The target is the bacterial nucleoid occlusion factor SlmA.

Target sequence: MSKDRKQIILQSLAKLLEERDATKITTAALASESGITEAALYRHFPSKRSIFLELFTFCDQTIFQKVGEIKKEKNIEPEEKVRLIFFFFAIFLEKNKGFARILSREALGPNEQNVIDAVNQFYERLELSIKQLLSSKKDSLKLTSGQSAHFITSIMEGIISRFIRNKFKEIPSNYIENYWVSILNNIIKS

Starting binder: GIPEKRREVRELKRRLMEERGYTEDQLAKKFSFLIREVARAARDGDPEALERALEKFIRVLKIFL

The predicted pose of the binder on its target:
């Protein structure tokens, strides 16, 4: 199967997710957006669930590749690494609105439970990455590293929820610097 | 040297804006701690610290390219 065809289908799904809930995305609509028949769509992906899982996997891999690169940087303080992750996440959603719907689980119904479970694991893994970064600075924290990571990831999820609820009109990068300043003031001792 | 590293920072910012779609405001907010480190080293008149701050900025910009 052509890699280009799978990419077109995934781009079509991401585009439709900007416009509507997943419960309203039919395989017929997706095939039409991709310029192929429904039969041809099924030759590339055996189910709607598999298309969502592939889109999620791209998102997961993209984000955690960047997280890994940031974590490896030797001359940046742990809290500044968390800042870079926080900003990357916000800007990534800004540019990938369909992925914001996947990560919110809003686009996923009972037939996509495996994708829902993968999204939940994504958030747990992100929280663990932030906790691990902050653990090296535990004496500088007002909270435990785990509590601090939970606080930060809760805000990240809130940013997604706001972005979707306001139909993508409230751009995260317009306000996330103030959020980061508040986060830092609440997690780092004076 | 320092002039070459400043030029490389400018070029990497240009590439991030053109190739990755970052706005100048997004870059300023995202990398504000690095911008402050470079500015402090320049004000202190410490060329070794300035070169190190610029080297760090270059490495981090490349992560996002």
């Amino acid at each position: 199967m052509s890699k280009d065809r799978k990419q077109i289908i995934l781009q079509s799904l991401a585009k439709l997710l900007e416009e509507r809930d997943a419960t309203k995305i039919t395989t017929a609509a997706l095939a039409s957006e991709s310029g192929i028949t429904e039969a041809a769509l099924y030759r590339h992906f055996p189910s709607k669930r598999s298309i969502f899982l592939e889109l999620f996997t791209f998102c997961d891999q993209t984000i955690f590749q960047k997280v890994g690169e940031i974590k490896k940087e030797k001359n940046i303080e742990p809290e500044e690494k968390v800042r870079l992750i926080f900003f990357f996440f916000a800007i990534f959603l800004e540019k990938n609105k369909g992925f914001a719907r996947i990560l919110s689980r809003e686009a996923l119904g009972p037939n996509e439970q495996n994708v829902i479970d993968a999204v939940n694991q994504f958030y747990e893994r992100l929280e663990l990455s932030i906790k691990q970064l902050l653990s090296s600075k535990k004496d500088s924290l007002k909270l435990t590293s785990g509590q601090s990571a939970h606080f930060i990831t809760s805000i990240m999820e809130g940013i997604i929820s706001r972005f979707i609820r306001n139909k993508f009109k409230e751009i995260p990068s317009n306000y996330i610097e103030n959020y980061w300043v508040s986060i830092l003031n609440n997690i780092i001792k004076s | 040297g320092i002039p070459e590293k400043r030029r490389e920072v400018r070029e990497l910012k240009r590439r991030l804006m053109e190739e990755r779609g970052y706005t100048e405001d997004q870059l300023a907010k995202k990398f504000s701690f690095l911008i402050r480190e470079v500015a402090r080293a320049a004000r202190d008149g410490d060329p070794e610290a300035l070169e190190r701050a610029l080297e760090k900025f270059i490495r981090v910009l490349k992560i996002f390219l």

All structures and binding effects described here come from computation, not measurement.

## Round 1

Problem: The starting binder is the first reference. Its Y22 packs on target I91, K29 hydrogen-bonds to target R83 and S173, and V60 packs on target I76 and L84. What do Y22→W, K29→E and V60→A do together?

Solution: Predicted binding is much weaker, and no reliable pose emerges. Added bulk, reversed charge or reduced packing could each be responsible.

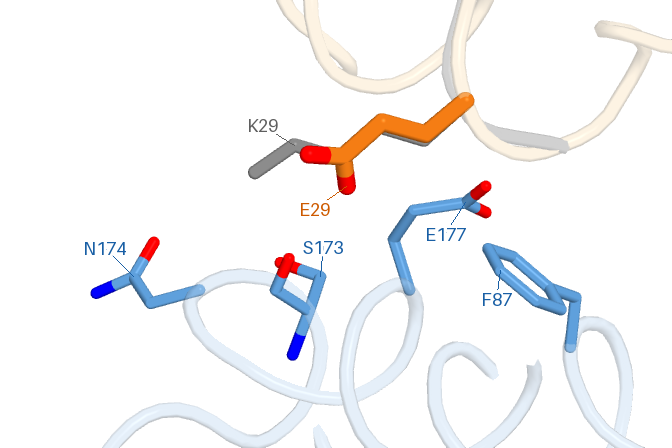
K29→E overlaid on the reference near target F87, S173, N174 and E177, with the old side chain gray, the new one orange and target residues blue. Throughout, dashed lines are the polar contacts of just the one model drawn; the text goes by what most predictions agree on, which may be fewer bonds.

## Round 2

Problem: Binder R20 grazes target K95, F33 rests on target I76, E80, R83 and L84, and K56 touches target I76 and hydrogen-bonds to the target's N75 backbone. How do R20→D, F33→L and K56→F fare?

Solution: They are predicted to destabilize the complex greatly, leaving its geometry uncertain. Phenylalanine cannot make lysine's side-chain hydrogen bond, but that is only one possible cause.

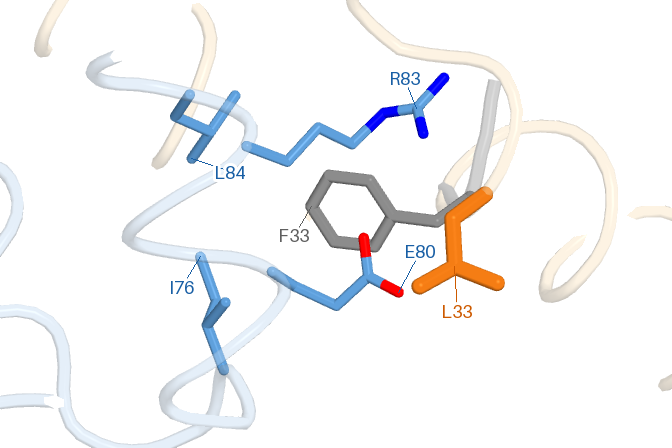
F33→L overlaid on the reference near target I76, E80, R83 and L84.

## Round 3

Problem: Binder K29 bonds through its backbone to target R83, and also to the backbone of target S173. What does K29→S do alone?

Solution: The modelled interaction gets weaker, with no dependable pose. Serine may be too short to reach S173, a contact that could matter in this reference.

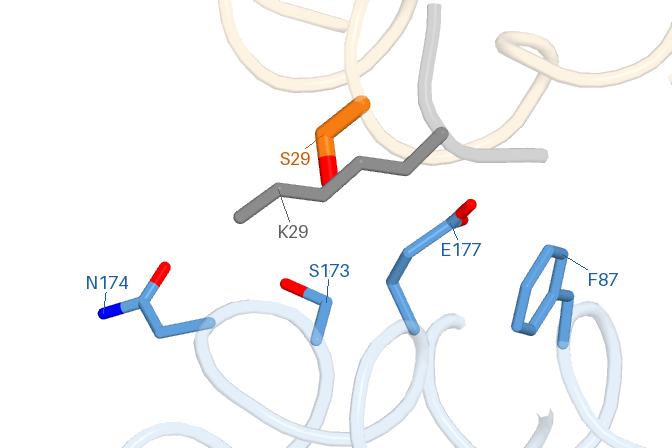
K29→S near target F87, S173, N174 and E177.

## Round 4

Problem: K29→R puts a different positive side chain at the same site, by target R83 and S173. What follows?

Solution: This variant is expected to be a much weaker binder and cannot be placed with confidence. Positive charge alone is evidently not enough; arginine's broader tip may fit poorly.

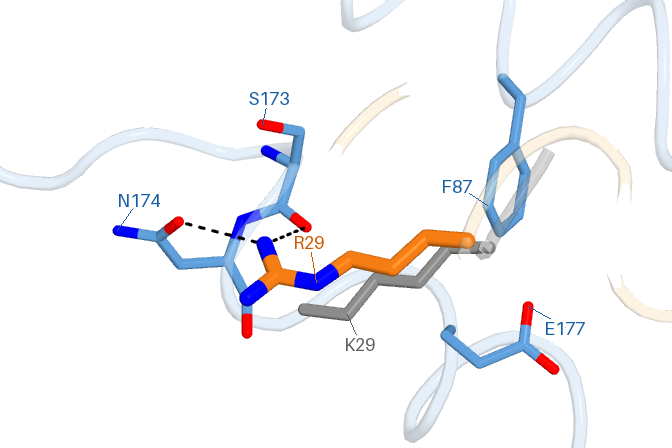
K29→R near target F87, S173, N174 and E177.

## Round 5

Problem: Binder D25, in the second helix, has no lasting contact with the target. What is the effect of D25→K?

Solution: Predicted binding is far weaker, and the pose is unresolved. The contacts do not explain why.

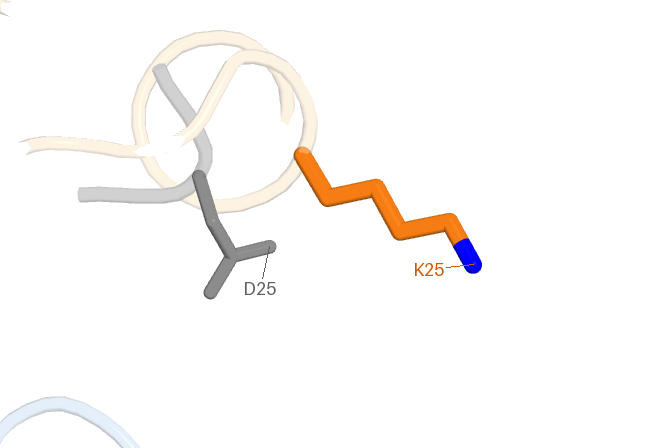
D25→K, with no target residue close enough to draw.

## Round 6

Problem: Binder K30 lies against target F87. In the third helix, I63 touches target K66 and E69, while F64 packs on target K66, I70, L84 and F88. What comes of K30→E, I63→F and F64→L?

Solution: The modelled interaction gets much weaker, with no trustworthy pose. Leucine may underfill the hydrophobic site of F64, though either other substitution could also hurt.

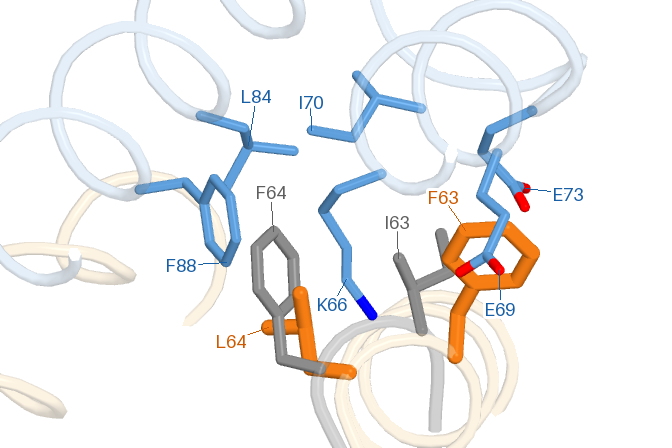
I63→F and F64→L overlaid on the reference near target K66, E69, I70, E73, L84 and F88.

## Round 7

Problem: Binder D25 and I35 make no steady target contact, and K30 packs on target F87. How does the combination D25→K, K30→L and I35→M compare?

Solution: It is predicted to stabilize the complex greatly and becomes the reference. K25 hydrogen-bonds to target N174. L30 packs on target L84 and F87 and bonds through its backbone to target R83, while M35 stays off the interface. Leucine plausibly suits this nonpolar patch better than lysine, but its share is not isolated. D25→K was harmful alone, so its companions matter.

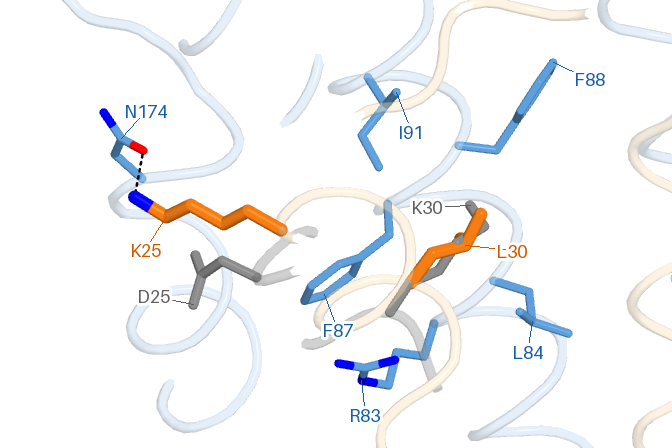
K30→L and D25→K near target R83, L84, F87, F88, I91 and N174.

## Round 8

Problem: Binder F33 now packs on target I76, E80 and L84. What happens when F33→Y adds a hydroxyl?

Solution: Predicted binding is about the same, and the reference stands. Y33 touches target E80 and R83 instead, and binder F31 leaves target L84. The ring seems to trade one set of contacts for a comparable one.

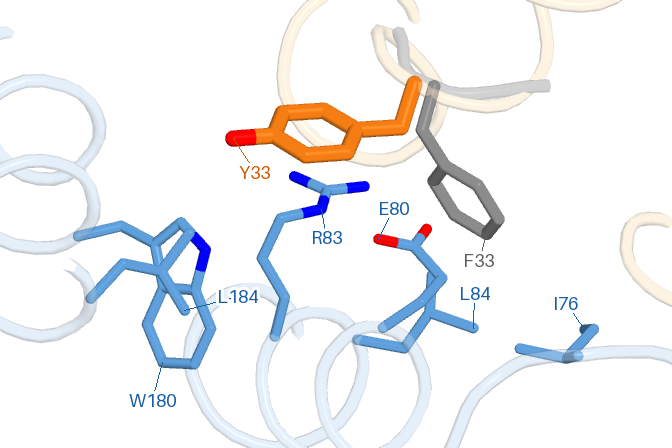
F33→Y near target I76, E80, R83, L84, W180 and L184.

## Round 9

Problem: Binder Q26 packs on target I91 and hydrogen-bonds to target E94. F33 touches target I76, E80 and L84, and I63 meets target K66, E69 and I70. What do Q26→Y, F33→R and I63→Y do?

Solution: A much weaker binder is expected, and no clear pose is found. The new rings may crowd the interface, or arginine may repel target R83.

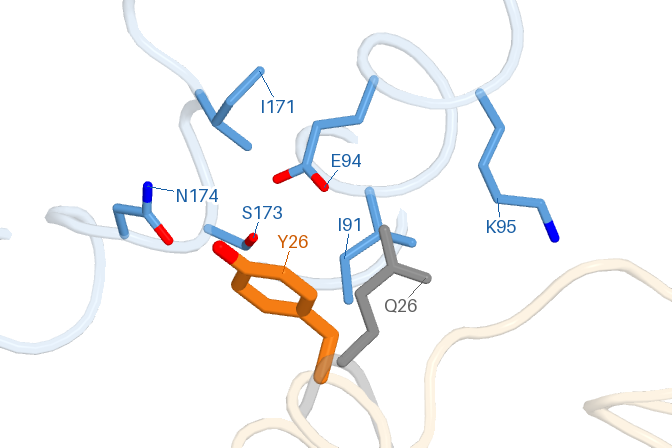
Q26→Y overlaid on the reference near target I91, E94, K95, I171, S173 and N174.

## Round 10

Problem: Binder Q26 contacts target I91 and E94, S32 hydrogen-bonds to target R83, and R59 forms a salt bridge with target E73. What is the result of Q26→N, S32→Y and R59→V?

Solution: The modelled interaction gets weaker. N26 keeps glutamine's contacts, but Y32 only brushes R83 and V59 hardly reaches E73. Binder F31 and F33 also leave target L84. These losses probably outweigh a new salt bridge from binder K29 to target E177.

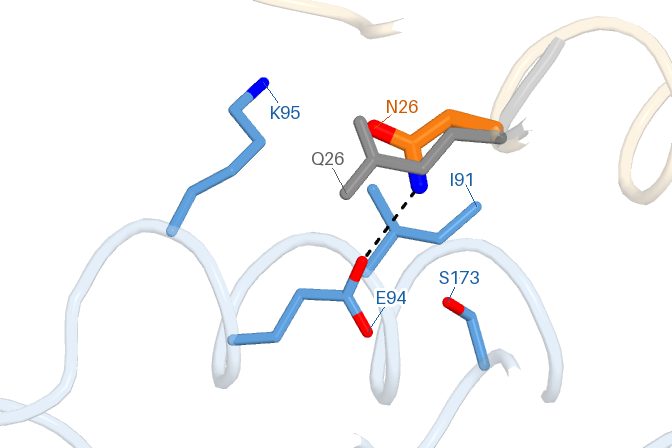
Q26→N near target I91, E94, K95 and S173.

## Round 11

Problem: L65, the binder's last residue, hydrogen-bonds through its backbone to target K66. How does L65→M fare?

Solution: Predicted binding is essentially unchanged, so the reference stays. M65 only grazes K66, suggesting that this terminal bond contributes little.

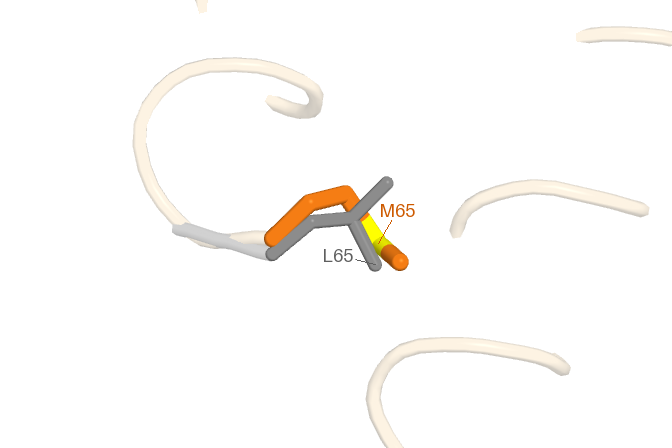
L65→M, with no target residue near enough to show.

## Round 12

Problem: Binder V60 packs on target L84, I63 contacts target K66, E69 and I70, and F64 sits against target I70, L84 and F88. What follows from V60→A, I63→T and F64→Y?

Solution: The set is predicted to destabilize the complex severely, and no convincing pose remains. Each substitution shrinks a nonpolar side chain or adds a hydroxyl, which probably suits this greasy surface poorly.

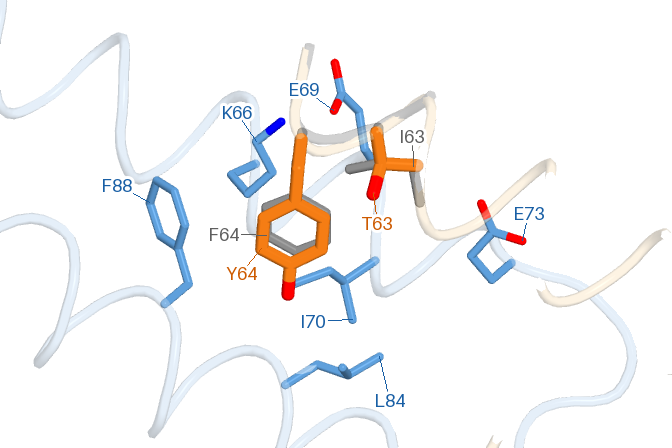
F64→Y and I63→T near target K66, E69, I70, E73, L84 and F88.

## Round 13

Problem: Binder L30 packs on target L84 and F87, with a backbone bond to target R83. What does L30→H do?

Solution: Predicted binding is much weaker. H30 touches target F87, I91 and I176 but loses L84 and the R83 bond, and binder R36 comes close to the like-charged R83. A polar ring seems a poor replacement for leucine among these hydrophobic residues.

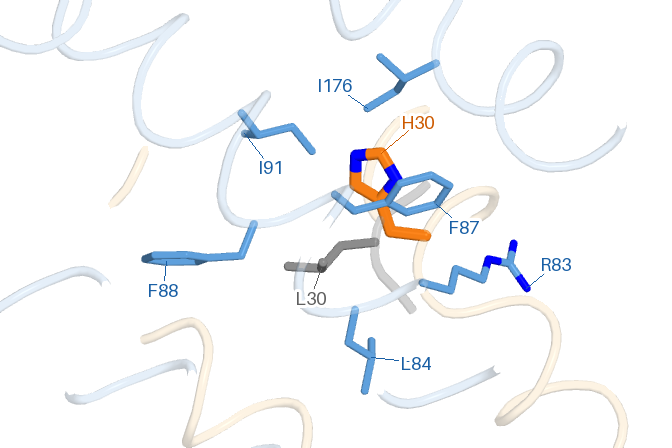
L30→H near target R83, L84, F87, F88, I91 and I176.

## Round 14

Problem: Binder F33 lies within the second helix, against target I76, E80 and L84. What is the effect of F33→P?

Solution: The modelled interaction gets stronger, and this design becomes the reference. P33 packs on target E80 and R83. Binder K29 trades its bond to target S173 for a salt bridge with target E177, and binder S32 releases R83. Proline often disturbs helices and may reseat this one favorably, but the contacts alone do not explain the gain.

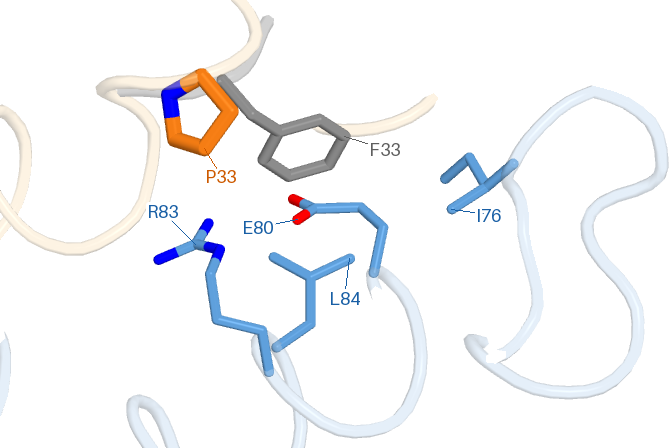
F33→P near target I76, E80, R83 and L84.

## Round 15

Problem: The backbone of binder R20 bonds to target K95, L30 contacts target R83, L84, F87 and I91, and L65 grazes target K66. How do R20→K, L30→F and L65→E compare?

Solution: The variant is expected to be a weaker binder. K20 and E65 behave like their predecessors. F30 adds contact with target F88, but binder K29 loses target F87. The larger ring may displace its neighbor, though it is not tested alone.

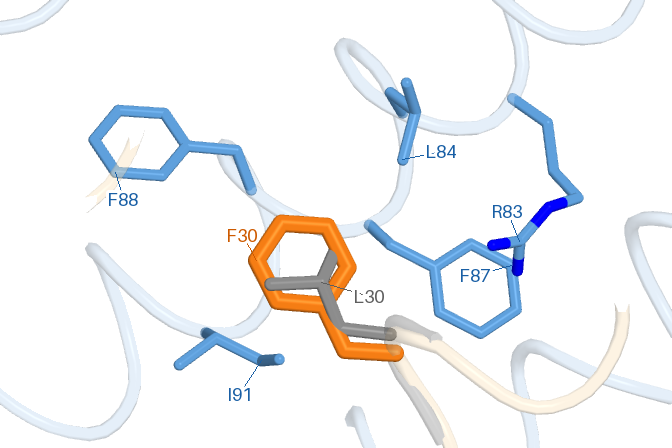
L30→F near target R83, L84, F87, F88 and I91.

## Round 16

Problem: Binder K29 has a backbone bond to target R83, packs on target F87 and pairs with target E177. Binder L34 and E37 have no steady target contact. What do K29→A, L34→Y and E37→S do?

Solution: Predicted binding is stronger, making this the new reference. A29 still touches F87, Y34 packs on and hydrogen-bonds to target E80, and S37 stays clear of the target. Binder R36 takes over the E177 salt bridge. That handover may make lysine dispensable here, but no substitution can be credited individually.

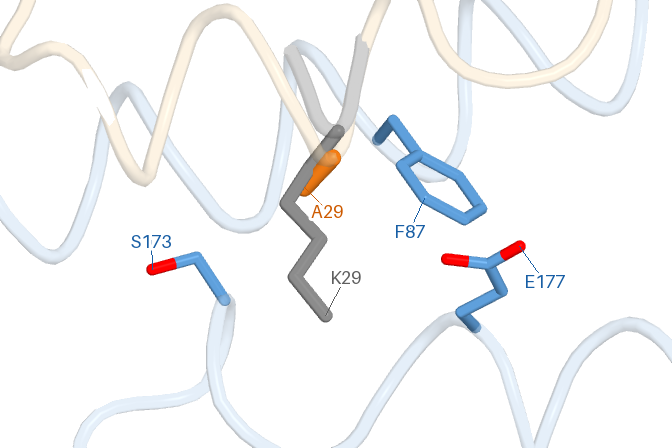
K29→A near target F87, S173 and E177.

## Round 17

Problem: Y22, in a binder loop, packs on target I91. What happens with Y22→D?

Solution: The substitution is predicted to destabilize the complex. D22 gains a salt bridge with target K95 but gives up I91. Binder R20 also nears the like-charged K95, and binder K56 loses its bond to target N75. The ion pair apparently does not repay these costs.

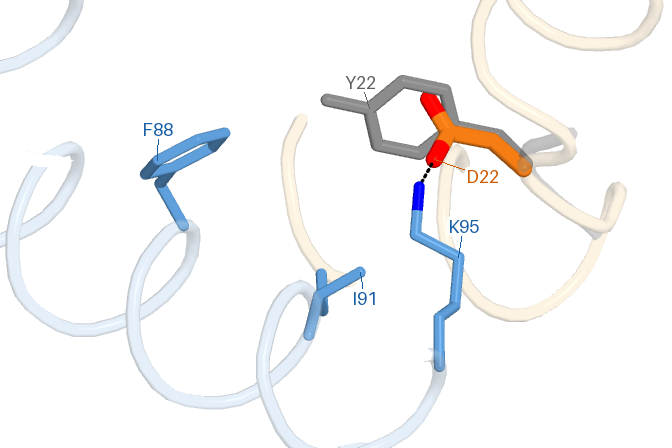
Y22→D near target F88, I91 and K95.

## Round 18

Problem: Binder Y22, Q26 and L30 all pack on target I91; Q26 also bonds to target E94, and L30 to target R83. What comes of Y22→F, Q26→K and L30→F?

Solution: The modelled interaction gets far weaker. F22 keeps I91, K26 leaves I91 and E94 for target S173 and N174, and F30 spreads onto target F87, S173 and I176. Binder A29 loses F87, and binder R36 loses target E177. As in round 15, F30 may crowd its neighbor, although losing the E94 bond could matter too.

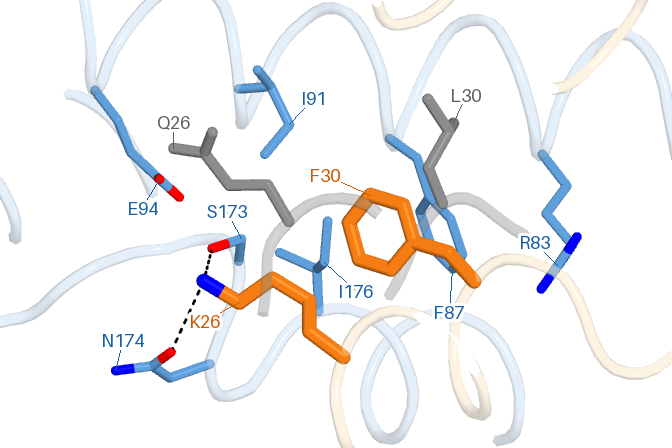
L30→F and Q26→K near target R83, F87, I91, E94, S173, N174 and I176.

## What the predictions favor

The best design comes from round 16 and carries D25→K, K29→A, K30→L, F33→P, L34→Y, I35→M and E37→S. It has a confidently modelled interface and is expected to be a much stronger binder than the start.

Final binder: GIPEKRREVRELKRRLMEERGYTEKQLAALFSPYMRSVARAARDGDPEALERALEKFIRVLKIFL

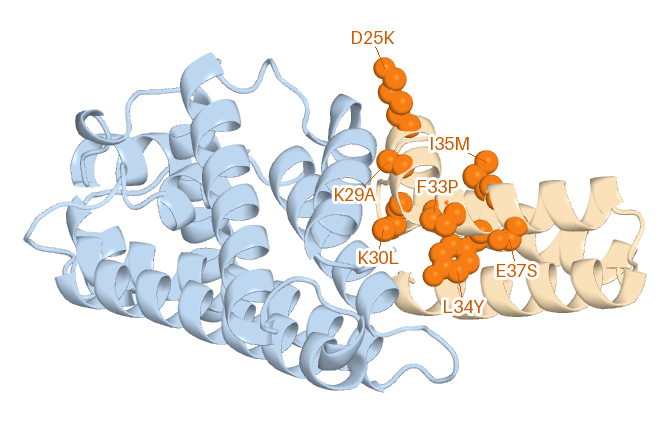
The final complex, with the target pale blue, the binder pale orange and side chains that differ from the start as orange spheres.

The predictions favor nonpolar cover for the target's hydrophobic face. Binder Y22 and L30 pack on target I91, and A29 on target F87. Binder V60 covers target I76 and L84, and F64 covers target I70, L84 and F88, with I63 alongside at target E69 and E73. The evidence for these third-helix side chains comes only from combined substitutions.

Around this core, the favored design has polar partners: binder Q26 for target E94, Y34 for target E80, S32 and R36 for target E177, R59 for target E73, and K56 for the target's N75 backbone. At binder position 33, beside target R83, proline is preferred to phenylalanine.

In the binder, the predictions argue against aspartate at 22, histidine and probably phenylalanine at 30, and smaller or more polar residues across 60, 63 and 64. Positions 25 and 29 call for care, since the residues kept there are favored only in combination with other substitutions.